Exploring a minibinder interface with a DUF4426 protein

The target is a DUF4426 domain-containing protein from Pseudoxanthomonas dokdonensis, possibly just one domain of it.

Target sequence: MLTAGLLTAGLLTACSGEQAATPAQYLPPAEAQSRFGDIIVRYNALPTLSLAEATAADSGLPRDADTAMVIVAVRRQTGSEELPQAASVTGVASDLSGKRQPIAFRDIAVAGYQDHVGQVTVSRNDHLRFELQVTVEGKTHRVQFDRGF

Starting binder sequence: GKEIDAELEEEEDSDYIYIHLGSETFQFPKPESKSIMEYAREIVEKIRKAKSLKEAYTLLAVFFTVEPPAN

The predicted pose of the binder on its target:
């Protein structure tokens, strides 16, 4: 039952429209959340250049091929709504050789939501495992995911 | 300072909303939730007031990543 929701949520209709006047935008991977009761943790890690590839020549966005953003959002499901949920987030990223880097998250406040953004250093064709600790109301939840770069 | 050129396009007859950032347009499924629509509006306002293009694209990446698909 749980896998059907994940497979339906991300892939089929919302993301097929790459018909903007600019090149295609990055879309989140289908597996991008973990649930702990009513707590929903949404996450991703993506190269800074992937979002700006369409505008990179003209945008002035810092071109840093060695940097990926790590994004974590914590929500509480209430009925049909996902509402803001205060949390603290810590984490590390590990490459295939076992080299670990701690992730320093900063908070970004939007519409009463607290979203967490960090950076990691990546190499060309890197594969990183992310191990996050998300603390909500004194309880710590572990989230793990992998991304290729 | 100058504000970053960003705009949210909401059309009642569309299954999509659009965020315009400079000459770029990013398409998203239209959220069914009013609170998520308010989140989208505030994201665009923060983008307009961002101190750098890096911060503007960070805010856009947050919206790409953390909003559930509406469909």
């Amino acid at each position: 039952m749980l896998t059907a929701g994940l497979l339906t949520a991300g892939l089929l209709t919302a993301c097929s429209g790459e018909q903007a006047a600019t090149p295609a935008q990055y879309l989140p991977p289908a597996e991008a959340q973990s649930r702990f009761g009513d707590i929903i943790v949404r996450y991703n890690a993506l190269p800074t250049l992937s979002l700006a590839e369409a505008t990179a020549a003209d945008s002035g966005l810092p071109r840093d091929a060695d940097t990926a953003m790590v994004i974590v959002a914590v929500r509480r499901q209430t009925g049909s709504e996902e509402l803001p949920q205060a949390a603290s987030v810590t984490g590390v990223a590990s490459d295939l050789s076992g080299k670990r880097q701690p992730i320093a998250f900063r908070d970004i406040a939007v519409a009463g939501y607290q979203d967490h953004v960090g950076q990691v250093t990546v190499s060309r064709n890197d594969h990183l495992r992310f191990e996050l600790q998300v603390t909500v109301e004194g309880k710590t939840h572990r989230v793990q995911f992998d991304r290729g770069f | 300072g100058k504000e970053i050129d960003a705009e949210l396009e909401e059309e009642e007859d569309s299954d999509y909303i659009y965020i315009h950032l400079g000459s770029e347009t990013f398409q998203f499924p239209k959220p069914e939730s009013k609170s998520i629509m308010e989140y989208a509006r505030e994201i665009v306002e923060k983008i307009r007031k961002a101190k750098s293009l890096k911060e503007a694209y960070t805010l856009l990446a947050v919206f790409f990543t953390v909003e559930p698909p509406a469909n």

The target site spans strands bearing R42, N44, M69, I71, V110 and D115, with nearby loops and a helix containing A54 and T55. All structures and binding effects here are computed, not measured. Each mutant is built from, and compared with, the current lead, initially the starting binder. Replacements always refer to the binder.

1. Problem: Can I order E24H, I43F and T65L together without worrying about losing binding? Solution: No, predicted binding drops. In the lead, E24 on the third strand hydrogen-bonds to target T55, I43 on the first helix meets target V110, and T65 on the second helix meets target N44 and I71. The mutant has no reliable pose, so crowding by the larger 43 and 65 side chains is only a guess.

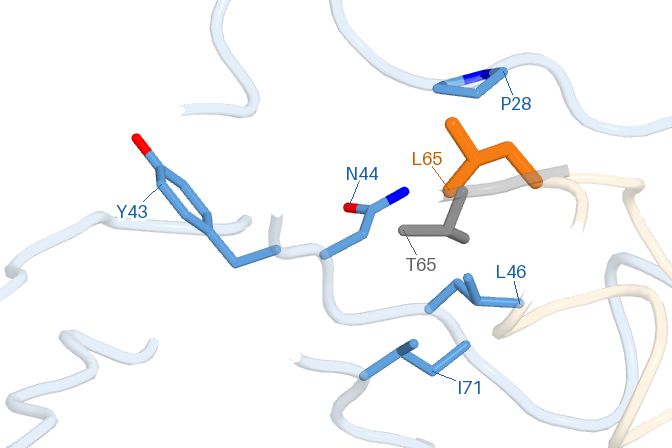
T65L overlaid on the earlier pose near target N44 and I71, with the old side chain gray, the new one orange and target residues blue. Throughout, dashed lines are the polar contacts of just the one model drawn; the description keeps to bonds found in a majority of the models.

2. Problem: Is it true that P29K with L53I would leave binding unaffected? Solution: No, binding is expected to fall. Strand residue P29 has no stable target contact, while L53 on the second helix rests against target S59 and L61. The mutant cannot be placed confidently, leaving the effects of added charge and altered branching unresolved.

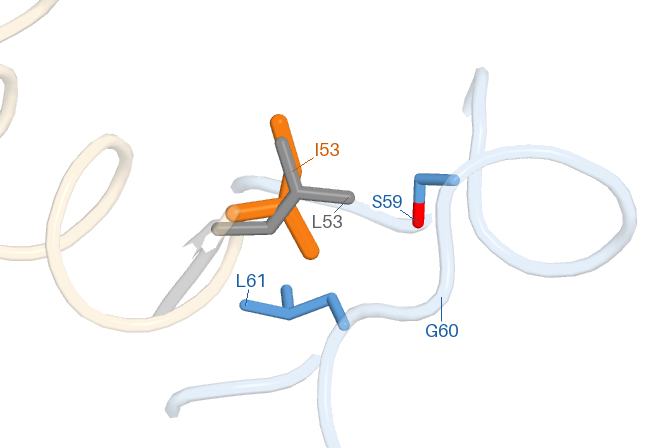
L53I overlaid on the earlier pose beside target S59, G60 and L61.

3. Problem: Briefly, what do Y39M, K46E and Y57E do to binding? Solution: They impair predicted binding. On the first helix, Y39 hydrogen-bonds to target D115 and K46 to the target A109 backbone; on the second, Y57 lies against target L61. No dependable pose emerges, plausibly because both hydrogen-bond donors and two aromatic rings disappear.

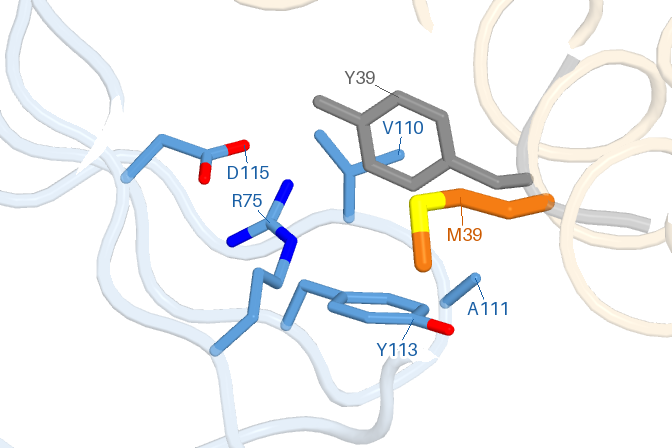
Y39M overlaid on the earlier pose near target V110, Y113 and D115.

4. Problem: Does the P29A, P68A mutant retain, exceed or fall short of the current lead's binding? Solution: It far exceeds it in the prediction. Neither strand position 29 nor loop position 68 touches the target steadily, before or after. The binder shifts, bringing K54, L60 and A61 against target T48, L51 and L46 respectively, while T65 leaves target N44. Removing prolines may let the backbone settle more favorably. This becomes the current lead, and both alanines carry forward.

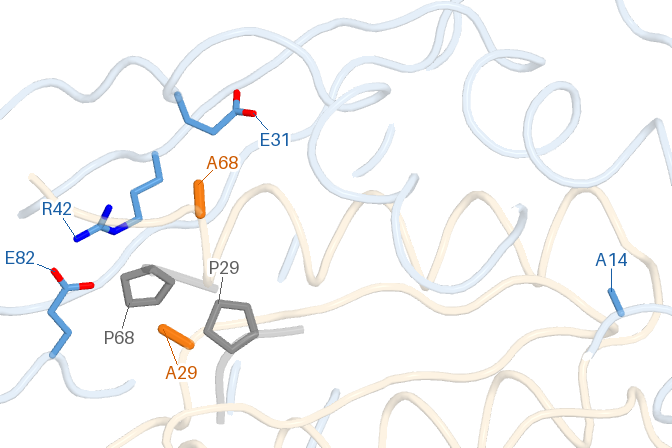
P29A and P68A with target A14, E31, R42 and E82.

5. Problem: Can I order S23H, T58Y and A61V without risking binding? Solution: No, modelled binding drops sharply. Loop residue S23 has no lasting contact, but on the second helix T58 meets target M69 and V117, and A61 meets target L46 and M69. The mutant's placement is uncertain; larger side chains may hold this helix off the target.

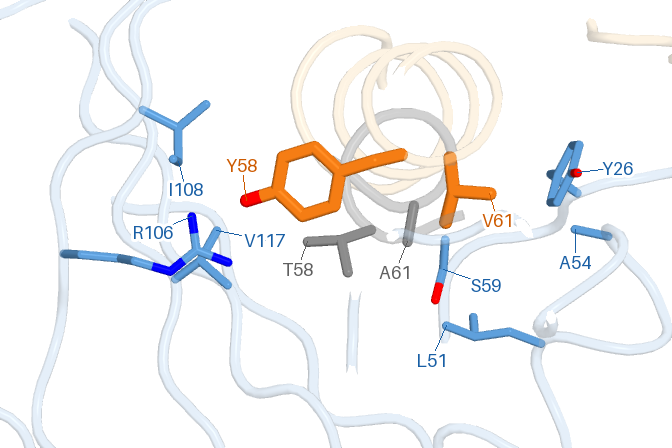
T58Y and A61V with target L51, I108 and V117.

6. Problem: Would E24D, V62L and F64I leave binding unchanged? Solution: No, predicted binding rises. The shorter acid at 24 trades packing on target T55 for hydrogen bonds to T55 and the target A54 backbone. On the second helix, L62 reaches target I108 instead of I71 while staying beside D115, and I64 keeps target L51 while exchanging L27 for Y26. In the shifted pose, the binder's A68 backbone also bonds to target R42. Better polar and hydrophobic fit may both contribute. All three replacements enter the current lead.

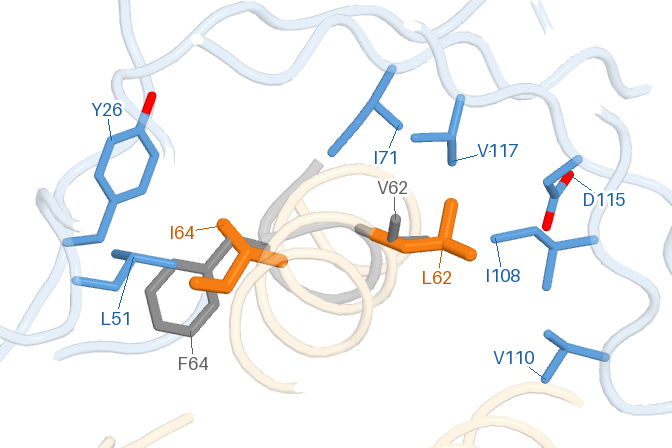
V62L and F64I with target Y26, L51, I108 and D115.

7. Problem: In brief, how do Q27I, E42A and T65I affect binding? Solution: They weaken it in the model. Strand position 27 loses its faint contacts. On the first helix, alanine at 42 only grazes target V110 and A111, without glutamate's bond to the A111 backbone. I65 keeps target R42 and I71 but loses Y43 and N44. The binder shifts and K46 loses its bond to target A109, losses that new S33 bonds to target E81 and E82 apparently cannot offset.

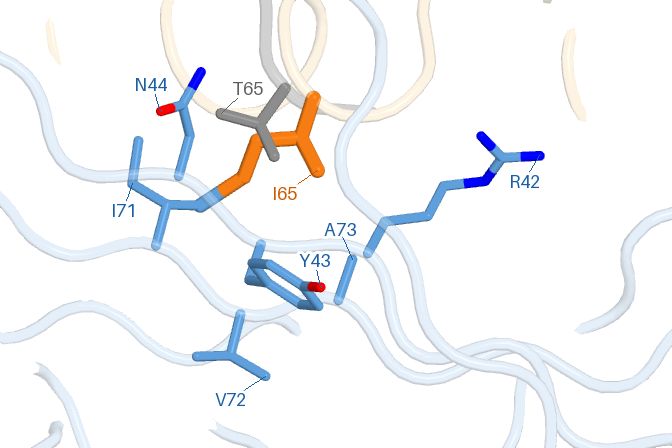
T65I with target R42, Y43, N44 and I71.

8. Problem: Determine whether Q27I, I43V and L53E together match, beat or trail the current lead. Solution: Predicted binding trails far behind. In the lead, Q27 brushes target L12 and P23, I43 meets target V110, and L53 no longer has a steady partner. Valine might reach V110 less well, but without a trustworthy pose the cause stays open.

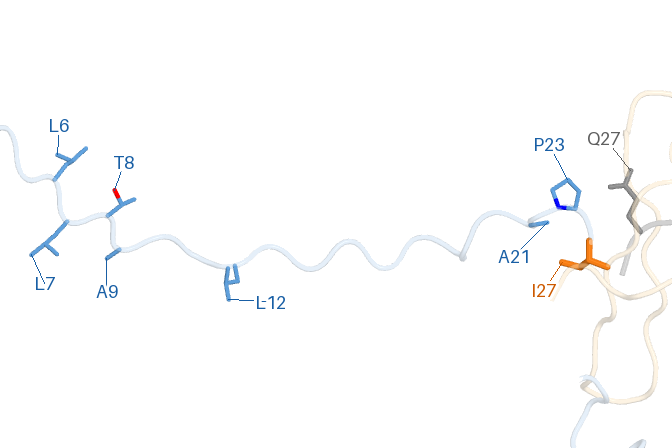
Q27I with target L12, A21 and P23.

9. Problem: Can I order F26Y with I36L and expect to keep binding? Solution: Yes, computed binding holds about steady. The strand's ring at 26 still meets target A24 and L51, and tyrosine adds a hydrogen bond to the L51 backbone. Position 36 on the first helix remains without a stable contact, while binder L59 loses target I108. Gain and loss may cancel; neither replacement is kept.

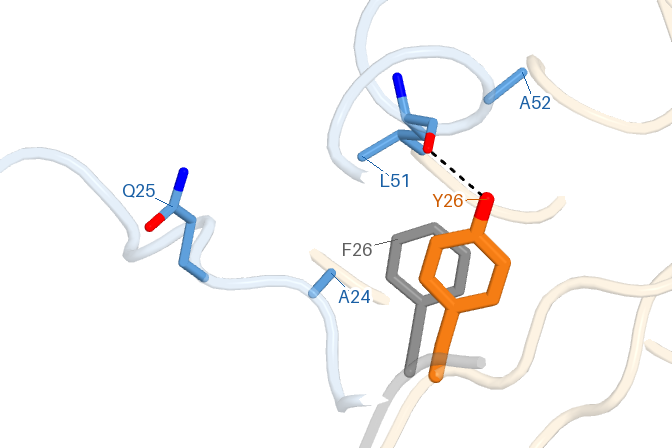
F26Y with target A24, L51 and A52.

10. Problem: Is it true that I64A with T65I makes no difference to binding? Solution: No, predicted binding falls. Position 64 gives up target Y26 and L51 for L27, while I65 loses target N44 and gains A30 and V72. The binder moves, and its F26 and L60 also leave target L51. Despite new strand contacts, uncovering that hydrophobic residue is a plausible cost.

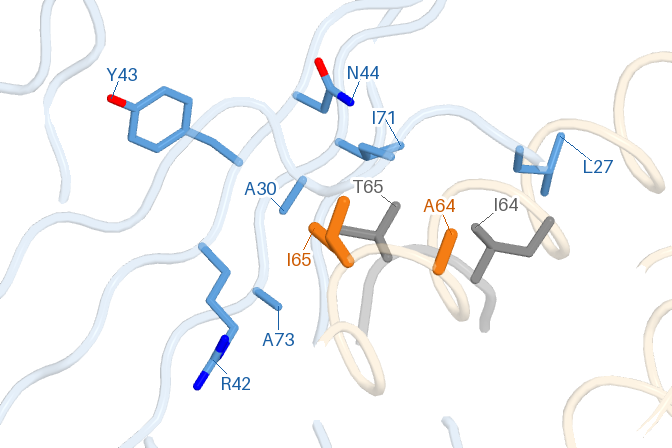
I64A and T65I with target L27, A30, N44 and I71.

11. Problem: Briefly, what follows for binding from Q27I, T65I and V66S? Solution: A large predicted loss. I27 only skims target Y26, and I65 keeps threonine's partners. At 66, light contact with target R42, A73, R75 and D115 gives way to a backbone hydrogen bond to R42. These local changes explain little, but the shifted pose separates binder F26 from target L51 and breaks K46's bond to target A109.

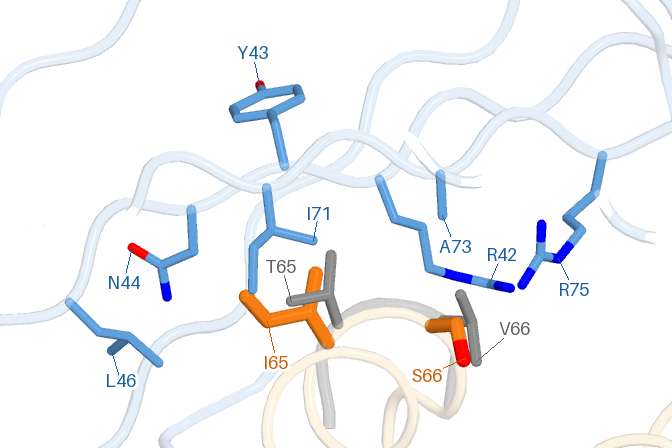
T65I and V66S with target R42, N44, I71 and R75.

12. Problem: Does the Q27E, E42M, A61I mutant retain, exceed or fall short of the current lead's binding? Solution: It falls far short in the model, with no credible pose. Position 27, a marginal contact, gains a charge, and methionine cannot reproduce E42's bond to target A111. A61 sits against target L46, M69 and I71, where isoleucine may be too bulky.

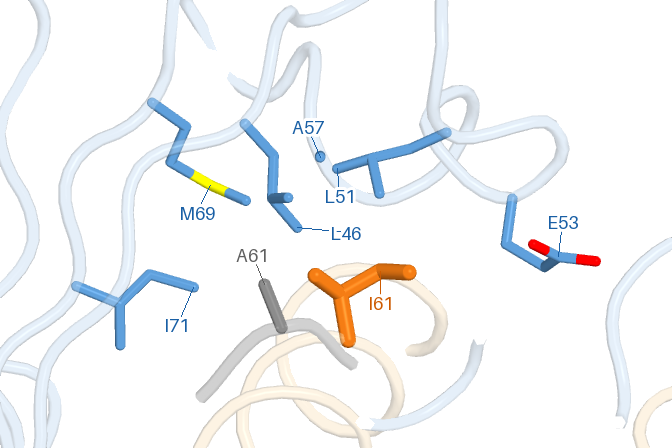
A61I with target L46, M69 and I71.

13. Problem: Can I order I64A with V66S without worrying about binding? Solution: No, expected binding drops steeply. A64 merely grazes target L27 in place of packing against Y26 and L51, while S66 gains a hydrogen bond to target R75. As the pose shifts, binder F26 leaves target L51 and E42 loses its bond to target A111. The new polar contact seems a poor exchange for those losses.

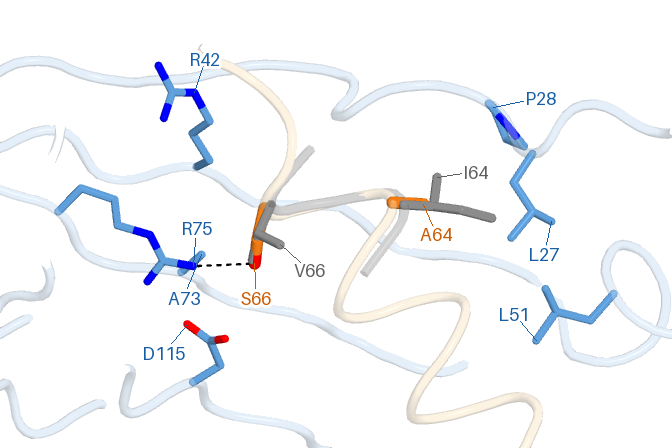
I64A and V66S with target L27, L51 and R75.

14. Problem: Would binding be unaffected by E42W, I43V and L62F? Solution: No, it is predicted to fall greatly. In the lead, E42 and I43 both meet target V110, and L62 lies against target I108 and D115. No convincing pose is found. Two large rings may crowd this patch, and the glutamate's hydrogen-bond acceptor is gone.

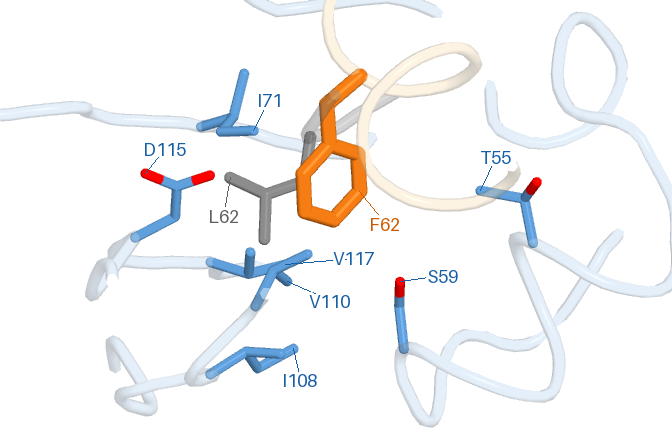
L62F with target I108, V110, D115 and V117.

15. Problem: In short, what do Y39F and E42D mean for binding? Solution: They severely impair modelled binding and leave the pose uncertain. Phenylalanine lacks the hydroxyl that Y39 offers target D115, and aspartate may be too short to reach the target A111 backbone. Even conservative replacements can thus matter here, although their separate effects are unknown.

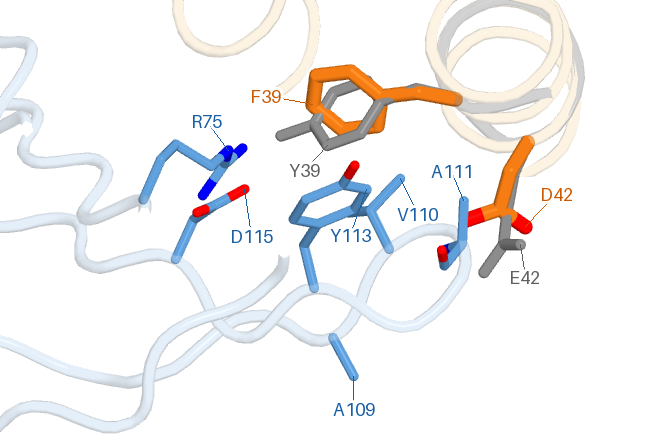
Y39F and E42D overlaid on the earlier pose near target A111, Y113 and D115.

16. Problem: Determine how L53E with T65I compares with the current lead in binding. Solution: It is predicted to fall far short. L53 has no persistent partner, whereas T65 lies against target R42, Y43, N44 and I71. That partly polar patch may suit threonine better than isoleucine, but the mutant lacks a reliable pose, and the added charge could also be responsible.

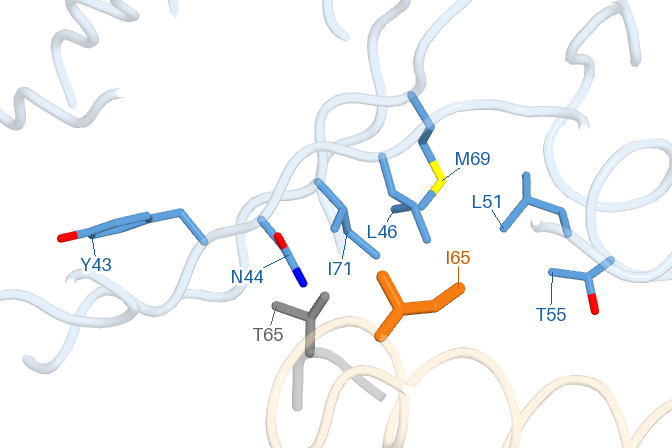
T65I with target Y43, N44 and I71.

17. Problem: Can I order F26L, A29G and A61M without sacrificing binding? Solution: No, computed binding declines sharply, and the mutant has no well-defined placement. The ring against target A24 and L51 is removed, and glycine may loosen the strand at the noncontacting position 29. Methionine, like valine and isoleucine earlier, may overfill A61's space beside target L46 and M69.

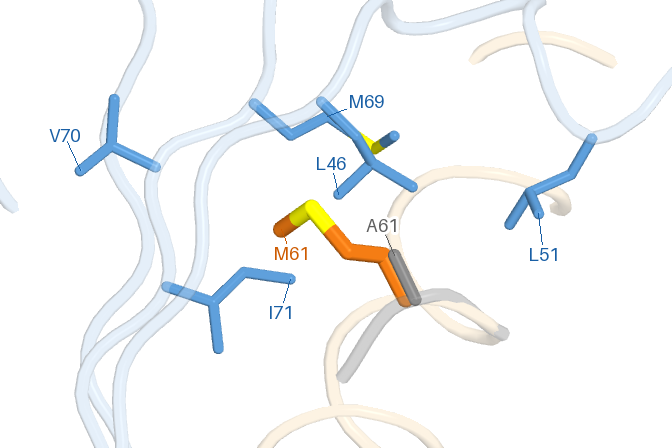
A61M overlaid on the earlier pose near target L46, M69 and I71.

18. Problem: Is it true that Q27I with P69L leaves binding as it is? Solution: No, predicted binding decreases. Position 27 swaps faint contacts with target L12 and P23 for equally faint ones with T22 and Q25. Loop residue L69 packs more fully against target R42 than proline does. These contacts do not explain the decline.

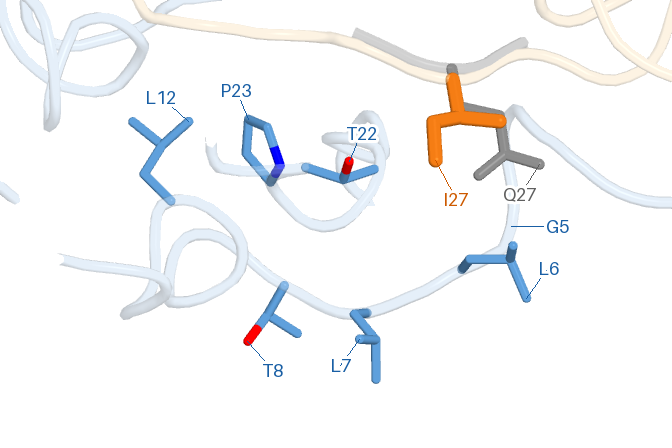
Q27I with target L12, T22 and P23.

19. Problem: Briefly, how does binding respond to S23Y and E67R? Solution: It suffers greatly in the prediction. Y23 packs against target T55, which serine only brushes, and R67 on the second helix gains a bond to the target P28 backbone. However, the binder shifts, pulling its L59 from target I108 and its I64 from target Y26. The added peripheral contacts may come at the expense of central packing.

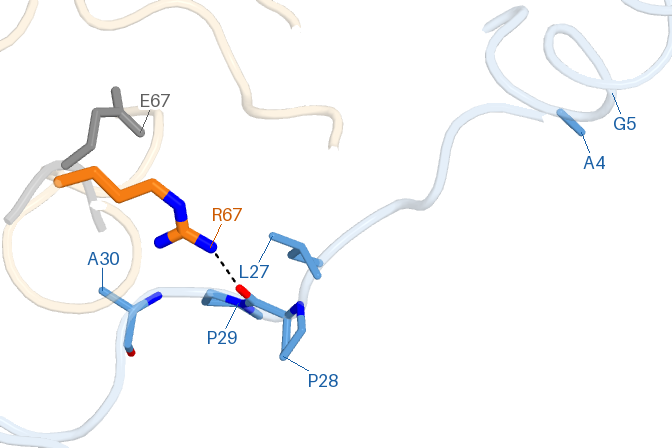
E67R with target L27, P28 and A30.

The best design overall is mutant 6, carrying E24D, P29A, V62L, F64I and P68A. Its interface is confidently modelled, and its predicted binding far exceeds the starting binder's.

Final binder sequence: GKEIDAELEEEEDSDYIYIHLGSDTFQFAKPESKSIMEYAREIVEKIRKAKSLKEAYTLLALFITVEAPAN

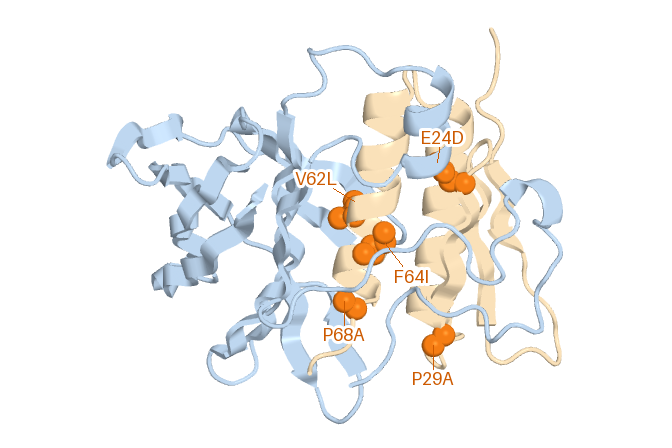
The final complex, with the target pale blue, the binder pale orange and side chains that differ from the start as orange spheres.

What does this target want from a binder? Because every mutant combines replacements, individual preferences remain inferences. The predictions favor a closely seated second helix: small A61 against target L46, M69 and I71, compact T58 against target M69 and V117, and threonine at 65 beside target R42 and N44. Aliphatic side chains suit its flanks, with binder L59 and L62 against target I108, and L60 and I64 against target L51.

On the first helix, the predictions favor Y39, E42 and K46 for hydrogen bonds to target D115 and the A111 and A109 backbone, with I43 covering target V110. On the binder's strand, they favor aspartate at 24 facing target A54 and T55, and an aromatic ring at 26 beside target L51. Alanines at 29 and 68 together are preferred to prolines.

The predictions argue against enlarging binder position 61, shrinking 64 to alanine, making 65 more hydrophobic, replacing Y39 or E42, and adding peripheral contacts that displace the central packing.